Antibody Fv variants against a Galactobacillus timonensis (2Fe-2S) ferredoxin domain-containing protein

Target sequence: MINVEICIGSACYVKGSSRIVEIMKEMVADHHWEDRVSLKGAFCMKACQAGMGLGVRVNGELLDGVTLENARSLVEAKVQELMV

Starting Fv: VH: QVQLVESGGGVVRPGRSLRLSCAASGFTGEMSSGNWVRQAPGKGLEWVAYISVEGDRKYYRDSVKGRFTISRDDSKNTLYLQMNSLRTEDTAVYYCARVIYILDPESGRFLDKIVWGLGTTVTVSS VL: DIVMTQSPLSLSVTPGEPASISCRSSQSLLHEGRNNYLDWYLQKPGHSPQLLIYLASKRASGVPDRFSGSGSGTEYTLKISRVEAEDVGVYYCMQTLEYPRTFGQGTKLEIK

Here is the predicted structure of the unmutated complex.
């Protein structure tokens, strides 16, 4: 089970974390990854404060530079790497 | 609560065009992927079209491919279906359907909820 | 396209009795030995469809536990343990394995 955590803090919400949730859910559905990928909300990733983009963790690793435009490709690549 | 309202239906002759709209209200988040599903009078449900969250992927049932175009305008929280070259077999009630995601604070998981519109009627007749 | 076939097409049930609806697909809906990509919907008279069951066996939020789904591969069943008056309507299975999405013909449930 690969864990994807999406920041649900109010600062990340203003910056678009709800859109990230929609993108990640669609990614899981498109790949039929419902039994392989767990999507959860998490607080206080500090990514927004550190200038690291939107707060997304994959198996505990905070991804650098996440935006609405690149979120799917970054997470998709990381998940596929971990599945090998 | 999220409500979806379709509009743009009507009575038209074969070969004409209509544009359906599906507006969302009561929604504070971003729009999800969108679907159109139709139901001919006295018949079952038939999936018509899909558009991805980012709008870059679109799928259609074969009988409408090349004639119908699904699109979205996220600034207006609105889903569209452009229907060209309408045929009598396109006569149906057209529903839009979208998924919303709700955080469950106890588990931290995102729960799925599918929302359907009320439908708009398209009648194609001579 | 994956063809979905429901039986029966019409069902008349005494209140409080169980009901069972079958759905068969023209090819397996089981993906990589993990999930079965089949949903069940109810369309009540005069209403839009509502999701009951997804991934063959999972109840959607707010759906009473008298509804259950089962099956794998090409054969699926929706069961209602005790039919209530509010359960009247048309039930549809739909495959979610691939595009185009396809529905069964529908099963009309009525109260005797």
């Amino acid at each position: 089970m690969i864990n994807v955590e999406i920041c649900i803090g109010s600062a990340c919400y203003v910056k678009g974390s709800s859109r990230i949730v929609e993108i990640m859910k669609e990614m899981v559905a498109d790949h039929h990854w419902e039994d392989r990928v767990s999507l959860k909300g998490a607080f206080c990733m500090k990514a927004c404060q550190a200038g690291m983009g939107l707060g997304v963790r994959v198996n505990g690793e905070l991804l650098d530079g996440v935006t609405l435009e690149n979120a799917r490709s970054l997470v998709e690549a990381k998940v596929q790497e971990l599945m090998v | 609560q999220v409500q979806l309202v379709e509009s743009g239906g009507g009575v038209v002759r074969p070969g004409r065009s209509l544009r359906l709209s599906c507006a969302a209200s009561g929604f504070t988040g971003e729009m999800s992927s969108g679907n159109w599903v139709r139901q001919a009078p006295g018949k079952g449900l038939e999936w018509v079209a899909y558009i991805s969250v980012e709008g870059d992927r679109k799928y259609y049932r074969d009988s409408v491919k090349g004639r119908f175009t699904i699109s979205r305008d996220d600034s207006k929280n609105t889903l569209y279906l452009q229907m060209n070259s309408l045929r009598t077999e396109d006569t149906a009630v057209y529903y839009c359907a979208r998924v919303i995601y709700i955080l469950d604070p106890e588990s931290g998981r995102f729960l799925d909820k599918i929302v359907w519109g009320l439908g708009t009627t398209v009648t194609v007749s001579s | 396209d994956i063809v979905m076939t429901q039986s029966p097409l019409s069902l008349s049930v005494t209140p409080g009795e169980p009901a069972s609806i079958s759905c068969r697909s023209s090819q397996s809906l089981l993906h990589e030995g993990r999930n079965n990509y089949l949903d069940w919907y109810l369309q009540k008279p005069g209403h839009s469809p509502q999701l009951l069951i997804y991934l063959a066996s999972k109840r959607a939020s707010g759906v009473p536990d008298r509804f259950s789904g089962s099956g794998s591969g090409t054969e699926y069943t929706l069961k209602i343990s005790r039919v209530e008056a509010e359960d009247v309507g048309v039930y549809y299975c739909m495959q979610t394995l691939e595009y185009p999405r396809t529905f069964g013909q529908g099963t009309k449930l009525e109260i005797k």

The site centers on a target helix running from about S18 to H31, the loop after it (H32 to R36) and the adjoining strand (S38 to G41). The heavy chain covers the helix and strand, and the light chain meets the loop. Numbering is sequential along each chain and follows no antibody scheme. All structures and binding effects here, however plausible, are computed rather than measured. Each mutant is made from and compared with the working design, the best so far, beginning with the starting Fv.

Light-chain R34E+Y37H replaces an arginine lying against target R36 and a tyrosine that hydrogen-bonds to target E34 and the H32 backbone. The mutant ranks worse and is dropped. It has no reliable pose, but losing the tyrosine's bonds may outweigh any relief of charge repulsion.

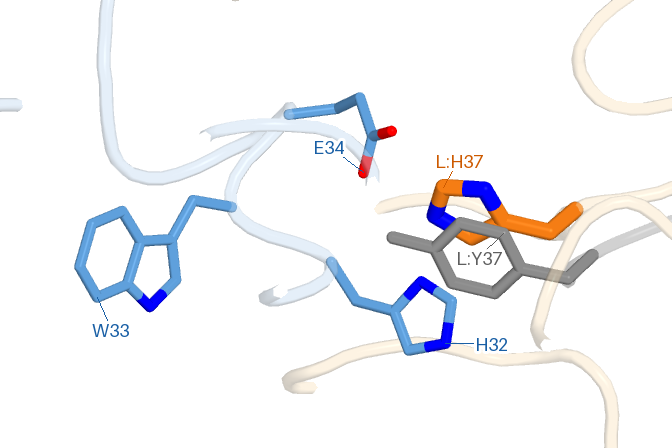
Light-chain Y37H is laid onto the earlier pose beside target H32, W33 and E34, with the old side chain gray, the new one orange and target residues blue. The close-ups each come from a single predicted structure, whose polar contacts are dashed; the description keeps to bonds found in a majority of the models.

Heavy-chain V53K alters a CDR-H2 valine nestled against target R19, E22 and E26. Predicted affinity decreases sharply, and the valine stays. The complex cannot be placed with confidence; lysine is probably too long for this spot, despite the acids nearby.

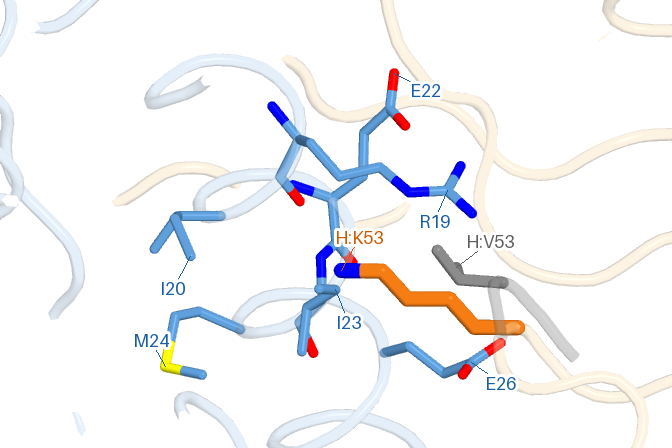
Heavy-chain V53K is laid onto the earlier pose near target R19, E22, I23 and E26.

Heavy-chain Y101D + light-chain R34K changes the ring resting on target V21, E22 and K25, along with the arginine beside target R36. The result is a large predicted loss, with no dependable pose. Aspartate would give up the ring's packing and bring an acid near target E22, although neither swap is tested alone.

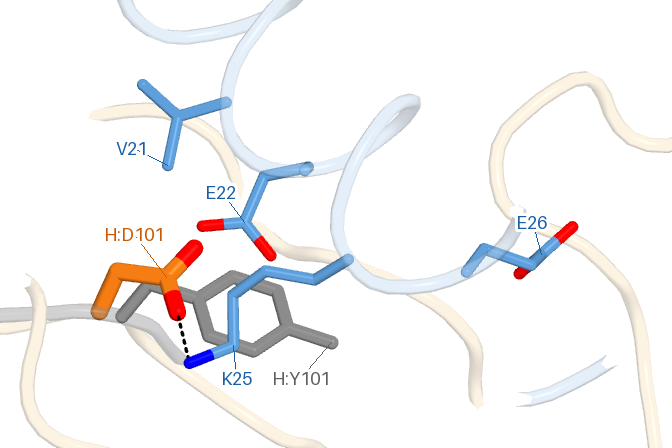
Heavy-chain Y101D is shown with target V21, E22, K25 and E26.

Heavy-chain E30D + light-chain R34Y+N35K affects contacts with target R19, R36 and D35, respectively. This mutant ranks far worse. Its binding geometry is uncertain, so loss of the hydrogen bond to target D35 is only one possible cause.

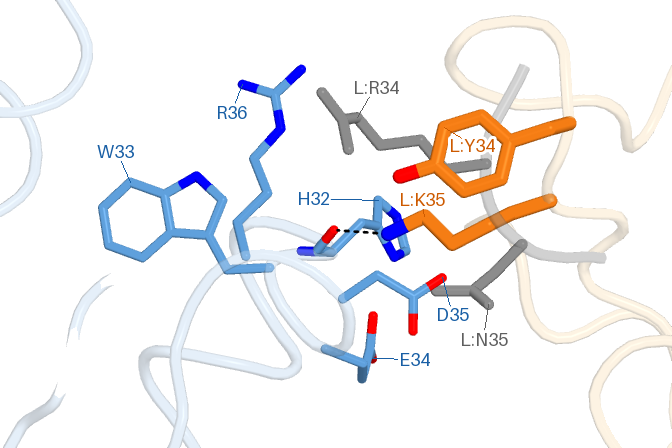
Light-chain N35K and R34Y appear beside the target loop from H32 to R36.

Heavy-chain L103V + light-chain R34K+Y37D shortens a leucine touching target I8 and replaces the residues on target R36 and on H32 and E34. These swaps are expected to reduce affinity greatly. No trustworthy pose emerges, but an aspartate facing target E34 is plausibly a poor substitute for a hydrogen-bonding ring.

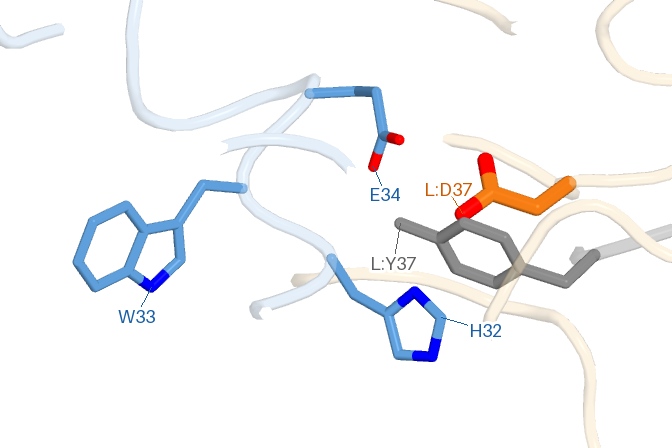
Light-chain Y37D is laid onto the earlier pose beside target H32, W33 and E34.

Heavy-chain R57L + light-chain R34Q removes two arginines, the first salt-bridged to target E26 and D30 and the second next to target R36. Predicted affinity decreases steeply. The pose is unresolved, though the lost salt bridges are a likely cost.

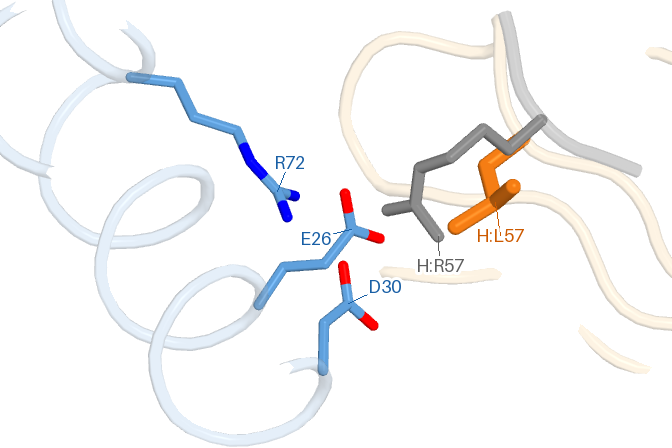
Heavy-chain R57L is laid onto the earlier pose near target E26, D30 and R72.

Heavy-chain V99T changes a CDR-H3 residue with no consistent target contact. The ranking is essentially unchanged, so the starting Fv remains the working design. Threonine only grazes target E22, and its similar size probably disturbs little.

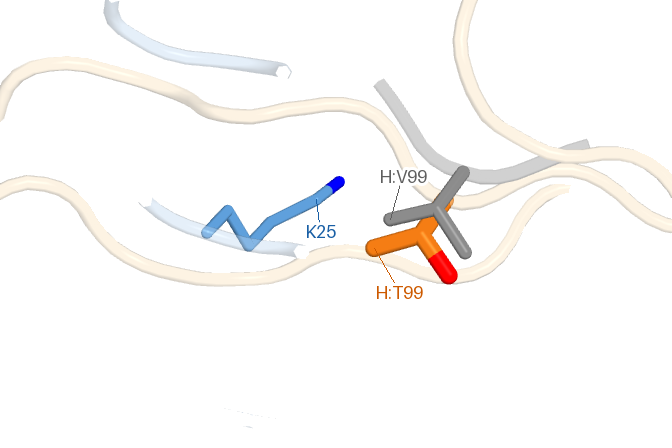
Heavy-chain V99T is shown with target K25.

Heavy-chain E54L + light-chain L55Q replaces a glutamate skimming target R19, L68, E69 and R72 and a leucine resting on target E34. The pair brings a predicted gain and becomes the working design. Heavy-chain L54 and V53 now both lie against target I23, while light-chain Q55 hardly reaches target E34. Elsewhere, heavy-chain R109 gains a hydrogen bond to target S38, and heavy-chain F110 leaves target I8. Covering the nonpolar target I23 may explain the gain, but the swaps are not separated.

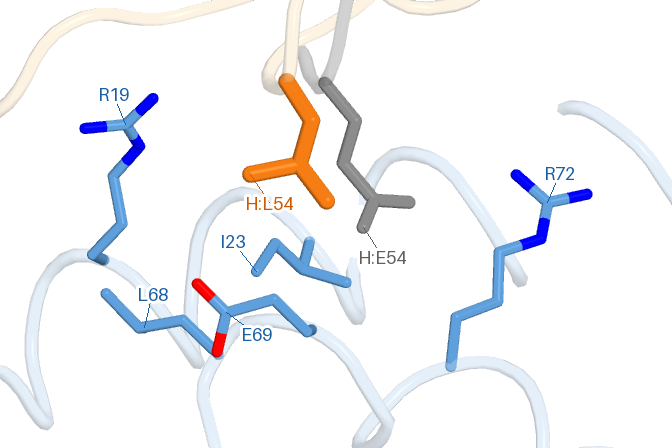
Heavy-chain E54L is shown among target R19, I23, L68, E69 and R72.

Heavy-chain M31N+Y101R+L111Y alters a methionine now just brushing target R19 and E22, the tyrosine on target V21, E22 and K25, and a leucine without a steady partner. It ranks far worse and yields no reliable pose. Both charged replacements of heavy-chain Y101 thus accompany large losses, which suggests, without proving, that the ring matters.

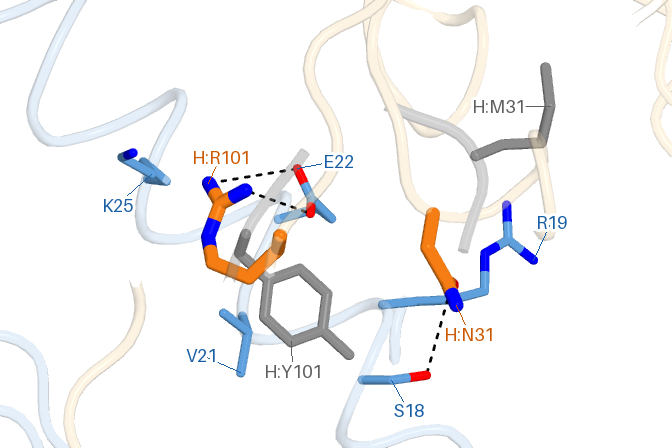
Heavy-chain Y101R and M31N appear with target S18, R19, V21, E22 and K25.

Light-chain R34H+Y37Q replaces the arginine, which now forms a salt bridge with target D35, and the tyrosine bonded to target H32 and E34. A large predicted loss follows. Light-chain H34 scarcely meets target D35, and light-chain Q37 bonds to target H32 but misses E34. The shorter side chains seem unable to engage the loop's two acids.

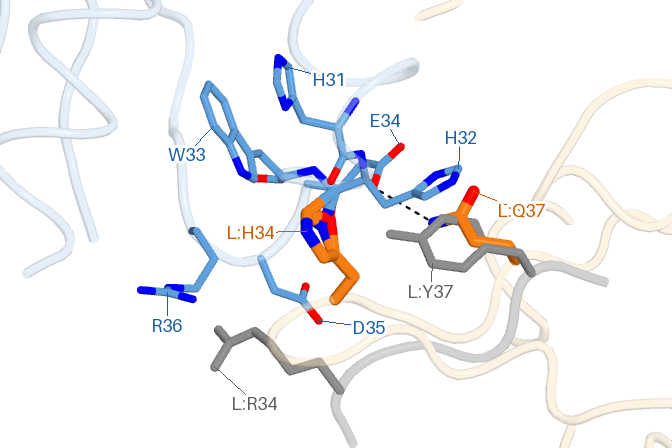
Light-chain Y37Q and R34H are shown along target H31 to R36.

Heavy-chain E30P+S32G+S33R changes a CDR-H1 glutamate lying on target R19 and two serines at the fringe of target E22 and E26. Predicted affinity increases, and all three swaps are carried forward. The proline sits against target S18 and R19, while the glycine and arginine make only light contact. Heavy-chain Y101 gains a backbone hydrogen bond to target E22 but loses its packing on K25, and heavy-chain F110 reaches target I6 and I8. A reshaped loop may seat the heavy chain better, with no single swap shown to be responsible.

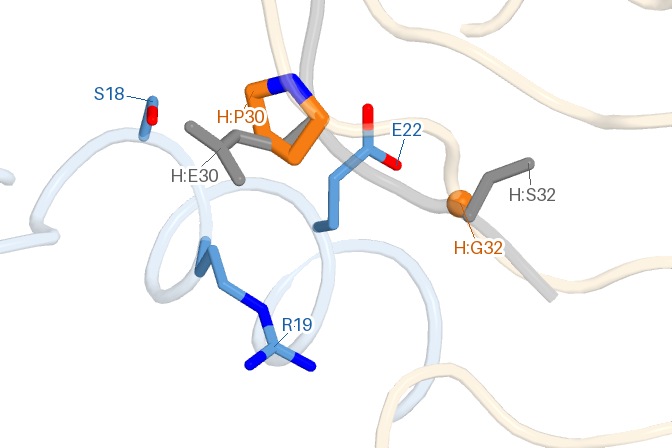
Heavy-chain E30P and S32G are shown with target S18, R19 and E22.

Heavy-chain R33Y+V53R + light-chain N35Y replaces an arginine skirting target K25, E26 and A29, the valine on target E22, I23 and E26, and an asparagine near target D35. The mutant ranks far worse. Heavy-chain R53 forms a salt bridge with target E26 and light-chain Y35 bonds to target H32 and D35, but heavy-chain Y33 finds no stable partner and heavy-chain Y50 loses its bond to target E26. As with lysine, a long side chain at heavy-chain position 53 may crowd the helix.

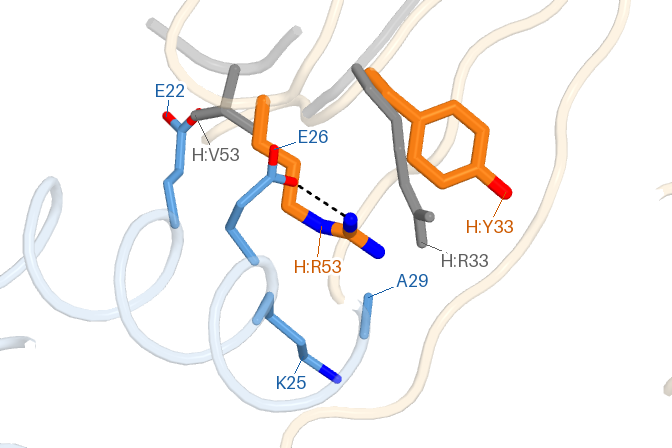
Heavy-chain V53R and R33Y appear near target E22, K25, E26 and A29, with the old binder laid onto the new pose.

Heavy-chain L111N + light-chain L97V changes one leucine that grazes target K25 and another whose backbone bonds to target H32. The pair is expected to reduce affinity and is not kept. Valine preserves the backbone bond, whereas asparagine has no lasting contact. The cost may be indirect, since heavy-chain Y101 loses its touch on target S18 and bond to E22, and heavy-chain F110 leaves target I6.

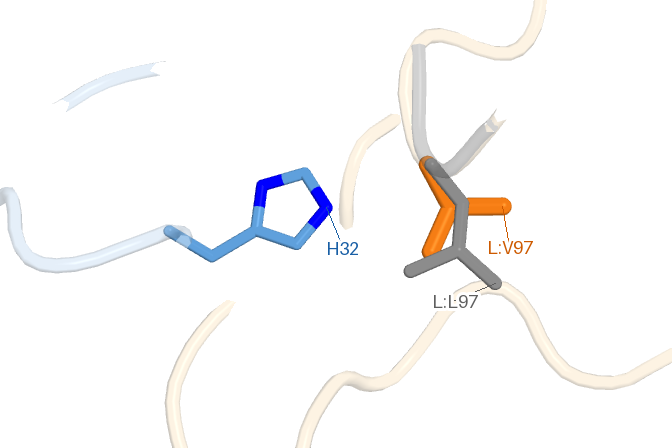
Light-chain L97V is shown beside target H32.

Heavy-chain G32R adds a side chain where glycine only just meets target E22. Predicted affinity decreases, so glycine stays. The arginine forms a salt bridge with target E22 but also presses on target R19, which loses its salt bridge to heavy-chain D74. Repulsion and that broken pair probably outweigh the new one.

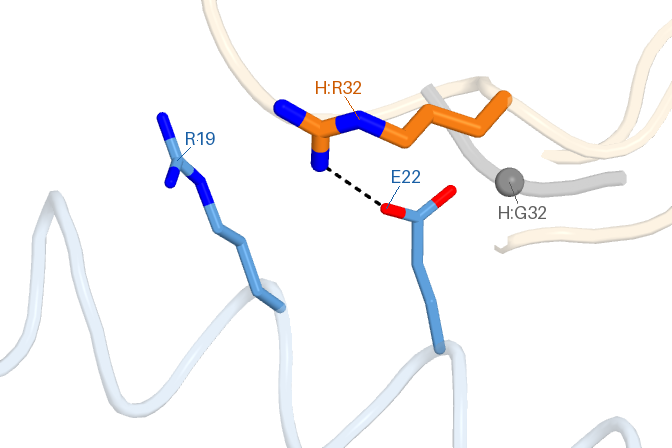
Heavy-chain G32R is shown with target R19 and E22.

Heavy-chain R109D reverses the charge of a residue that bonds to target S38 and lies along K40. It ranks about the same and is not adopted. Aspartate pairs with target K40, perhaps offsetting the lost bond to S38 and a lost backbone bond between heavy-chain F110 and target L39.

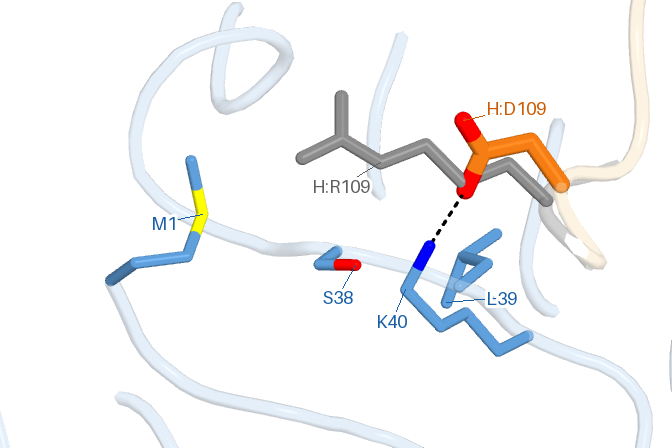
Heavy-chain R109D is shown with target M1, S38, L39 and K40.

Heavy-chain P30T+S107Q + light-chain E32Q alters the proline on target S18 and R19, a serine at the edge of target K40, and a glutamate salt-bridged to target R36. Predicted affinity holds roughly level, and the working design stands. Threonine hydrogen-bonds to target S18 and still touches R19, while both glutamines make marginal contact. The new bond may balance the missing salt bridge, or neither may matter much.

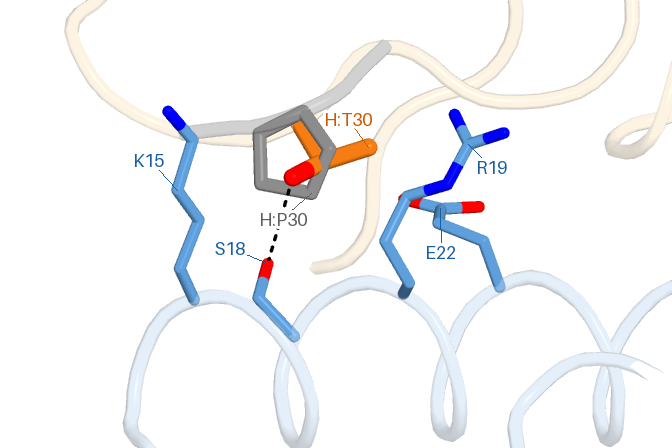
Heavy-chain P30T is shown with target K15, S18, R19 and E22.

Heavy-chain R33I + light-chain L97W replaces the arginine near target K25, E26 and A29 and the leucine bonded through its backbone to target H32. The outcome is a predicted loss. Tryptophan rests on target H32 without that bond, isoleucine makes no regular contact, and heavy-chain P30 and Y101 both leave target S18. A shift in how the Fv sits could be the cause.

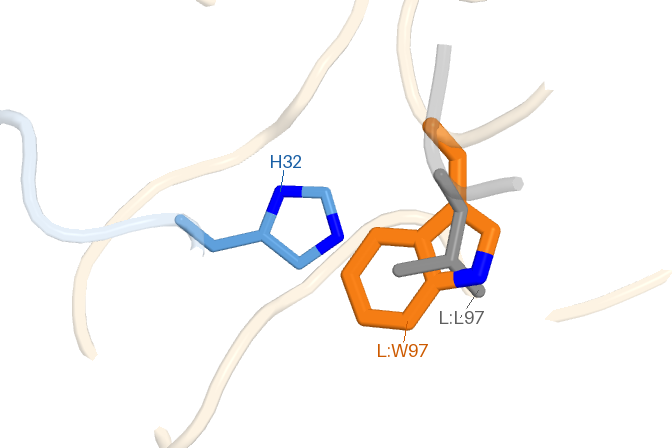
Light-chain L97W is shown beside target H32.

Heavy-chain V99Y enlarges a valine that now grazes target E22. The swap is expected to enhance affinity and joins the working design. Tyrosine only brushes target E22 and K25, and heavy-chain D112 comes near the like-charged target E22, so the contacts do not explain the gain. The ring might support CDR-H3 in a way that valine and threonine cannot.

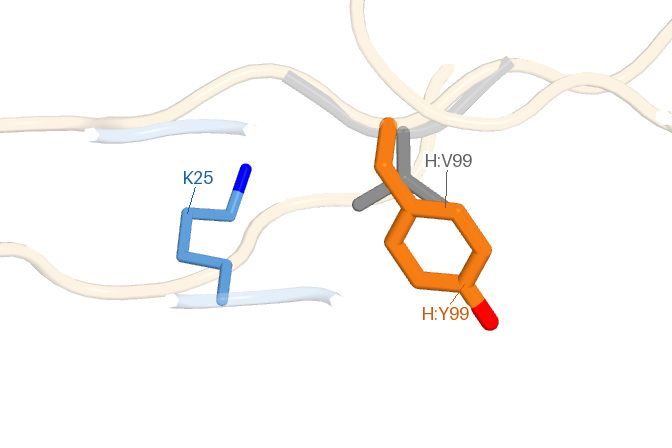
Heavy-chain V99Y is shown with target K25.

The best design overall carries heavy-chain E30P+S32G+S33R+E54L+V99Y + light-chain L55Q. It ranks far better than the start, and its interface is predicted with confidence.

Final Fv: VH: QVQLVESGGGVVRPGRSLRLSCAASGFTGPMGRGNWVRQAPGKGLEWVAYISVLGDRKYYRDSVKGRFTISRDDSKNTLYLQMNSLRTEDTAVYYCARYIYILDPESGRFLDKIVWGLGTTVTVSS VL: DIVMTQSPLSLSVTPGEPASISCRSSQSLLHEGRNNYLDWYLQKPGHSPQLLIYQASKRASGVPDRFSGSGSGTEYTLKISRVEAEDVGVYYCMQTLEYPRTFGQGTKLEIK

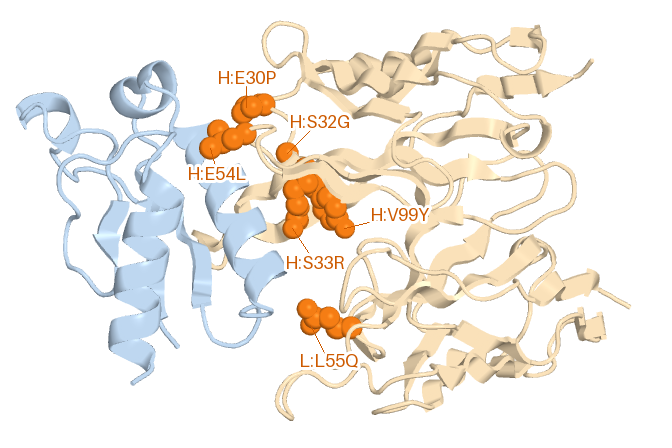
The whole final complex is shown with the target pale blue, the binder pale orange and the side chains that differ from the start as orange spheres.

Along the target helix, the predictions favor nonpolar packing bordered by matched charges. Heavy-chain V53 and L54 cover target I23, the heavy-chain Y101 ring lies across target S18, V21, E22 and K25, and a compact proline or threonine suits heavy-chain position 30. Around them, heavy-chain R57 pairs with target E26 and D30, heavy-chain D74 with target R19, and heavy-chain D112 with target K25. Tyrosine at heavy-chain position 99 gives the only predicted gain traced to a single swap.

At the target strand, the favored models keep heavy-chain F110 against target I6, I8, V21 and L39, with backbone pairing from heavy-chain G108 and F110, while heavy-chain position 109 accepts arginine or aspartate. At the target loop, they favor long hydrogen-bonding side chains: light-chain Y37 for target H32 and E34, and light-chain R34 for target D35, although neither is varied alone.

The predictions disfavor long basic side chains at heavy-chain positions 32 and 53, even where these add a salt bridge. On the weaker evidence of combined swaps, they also disfavor a charge in place of heavy-chain Y101, removal of heavy-chain R57, and shorter residues in place of light-chain Y37.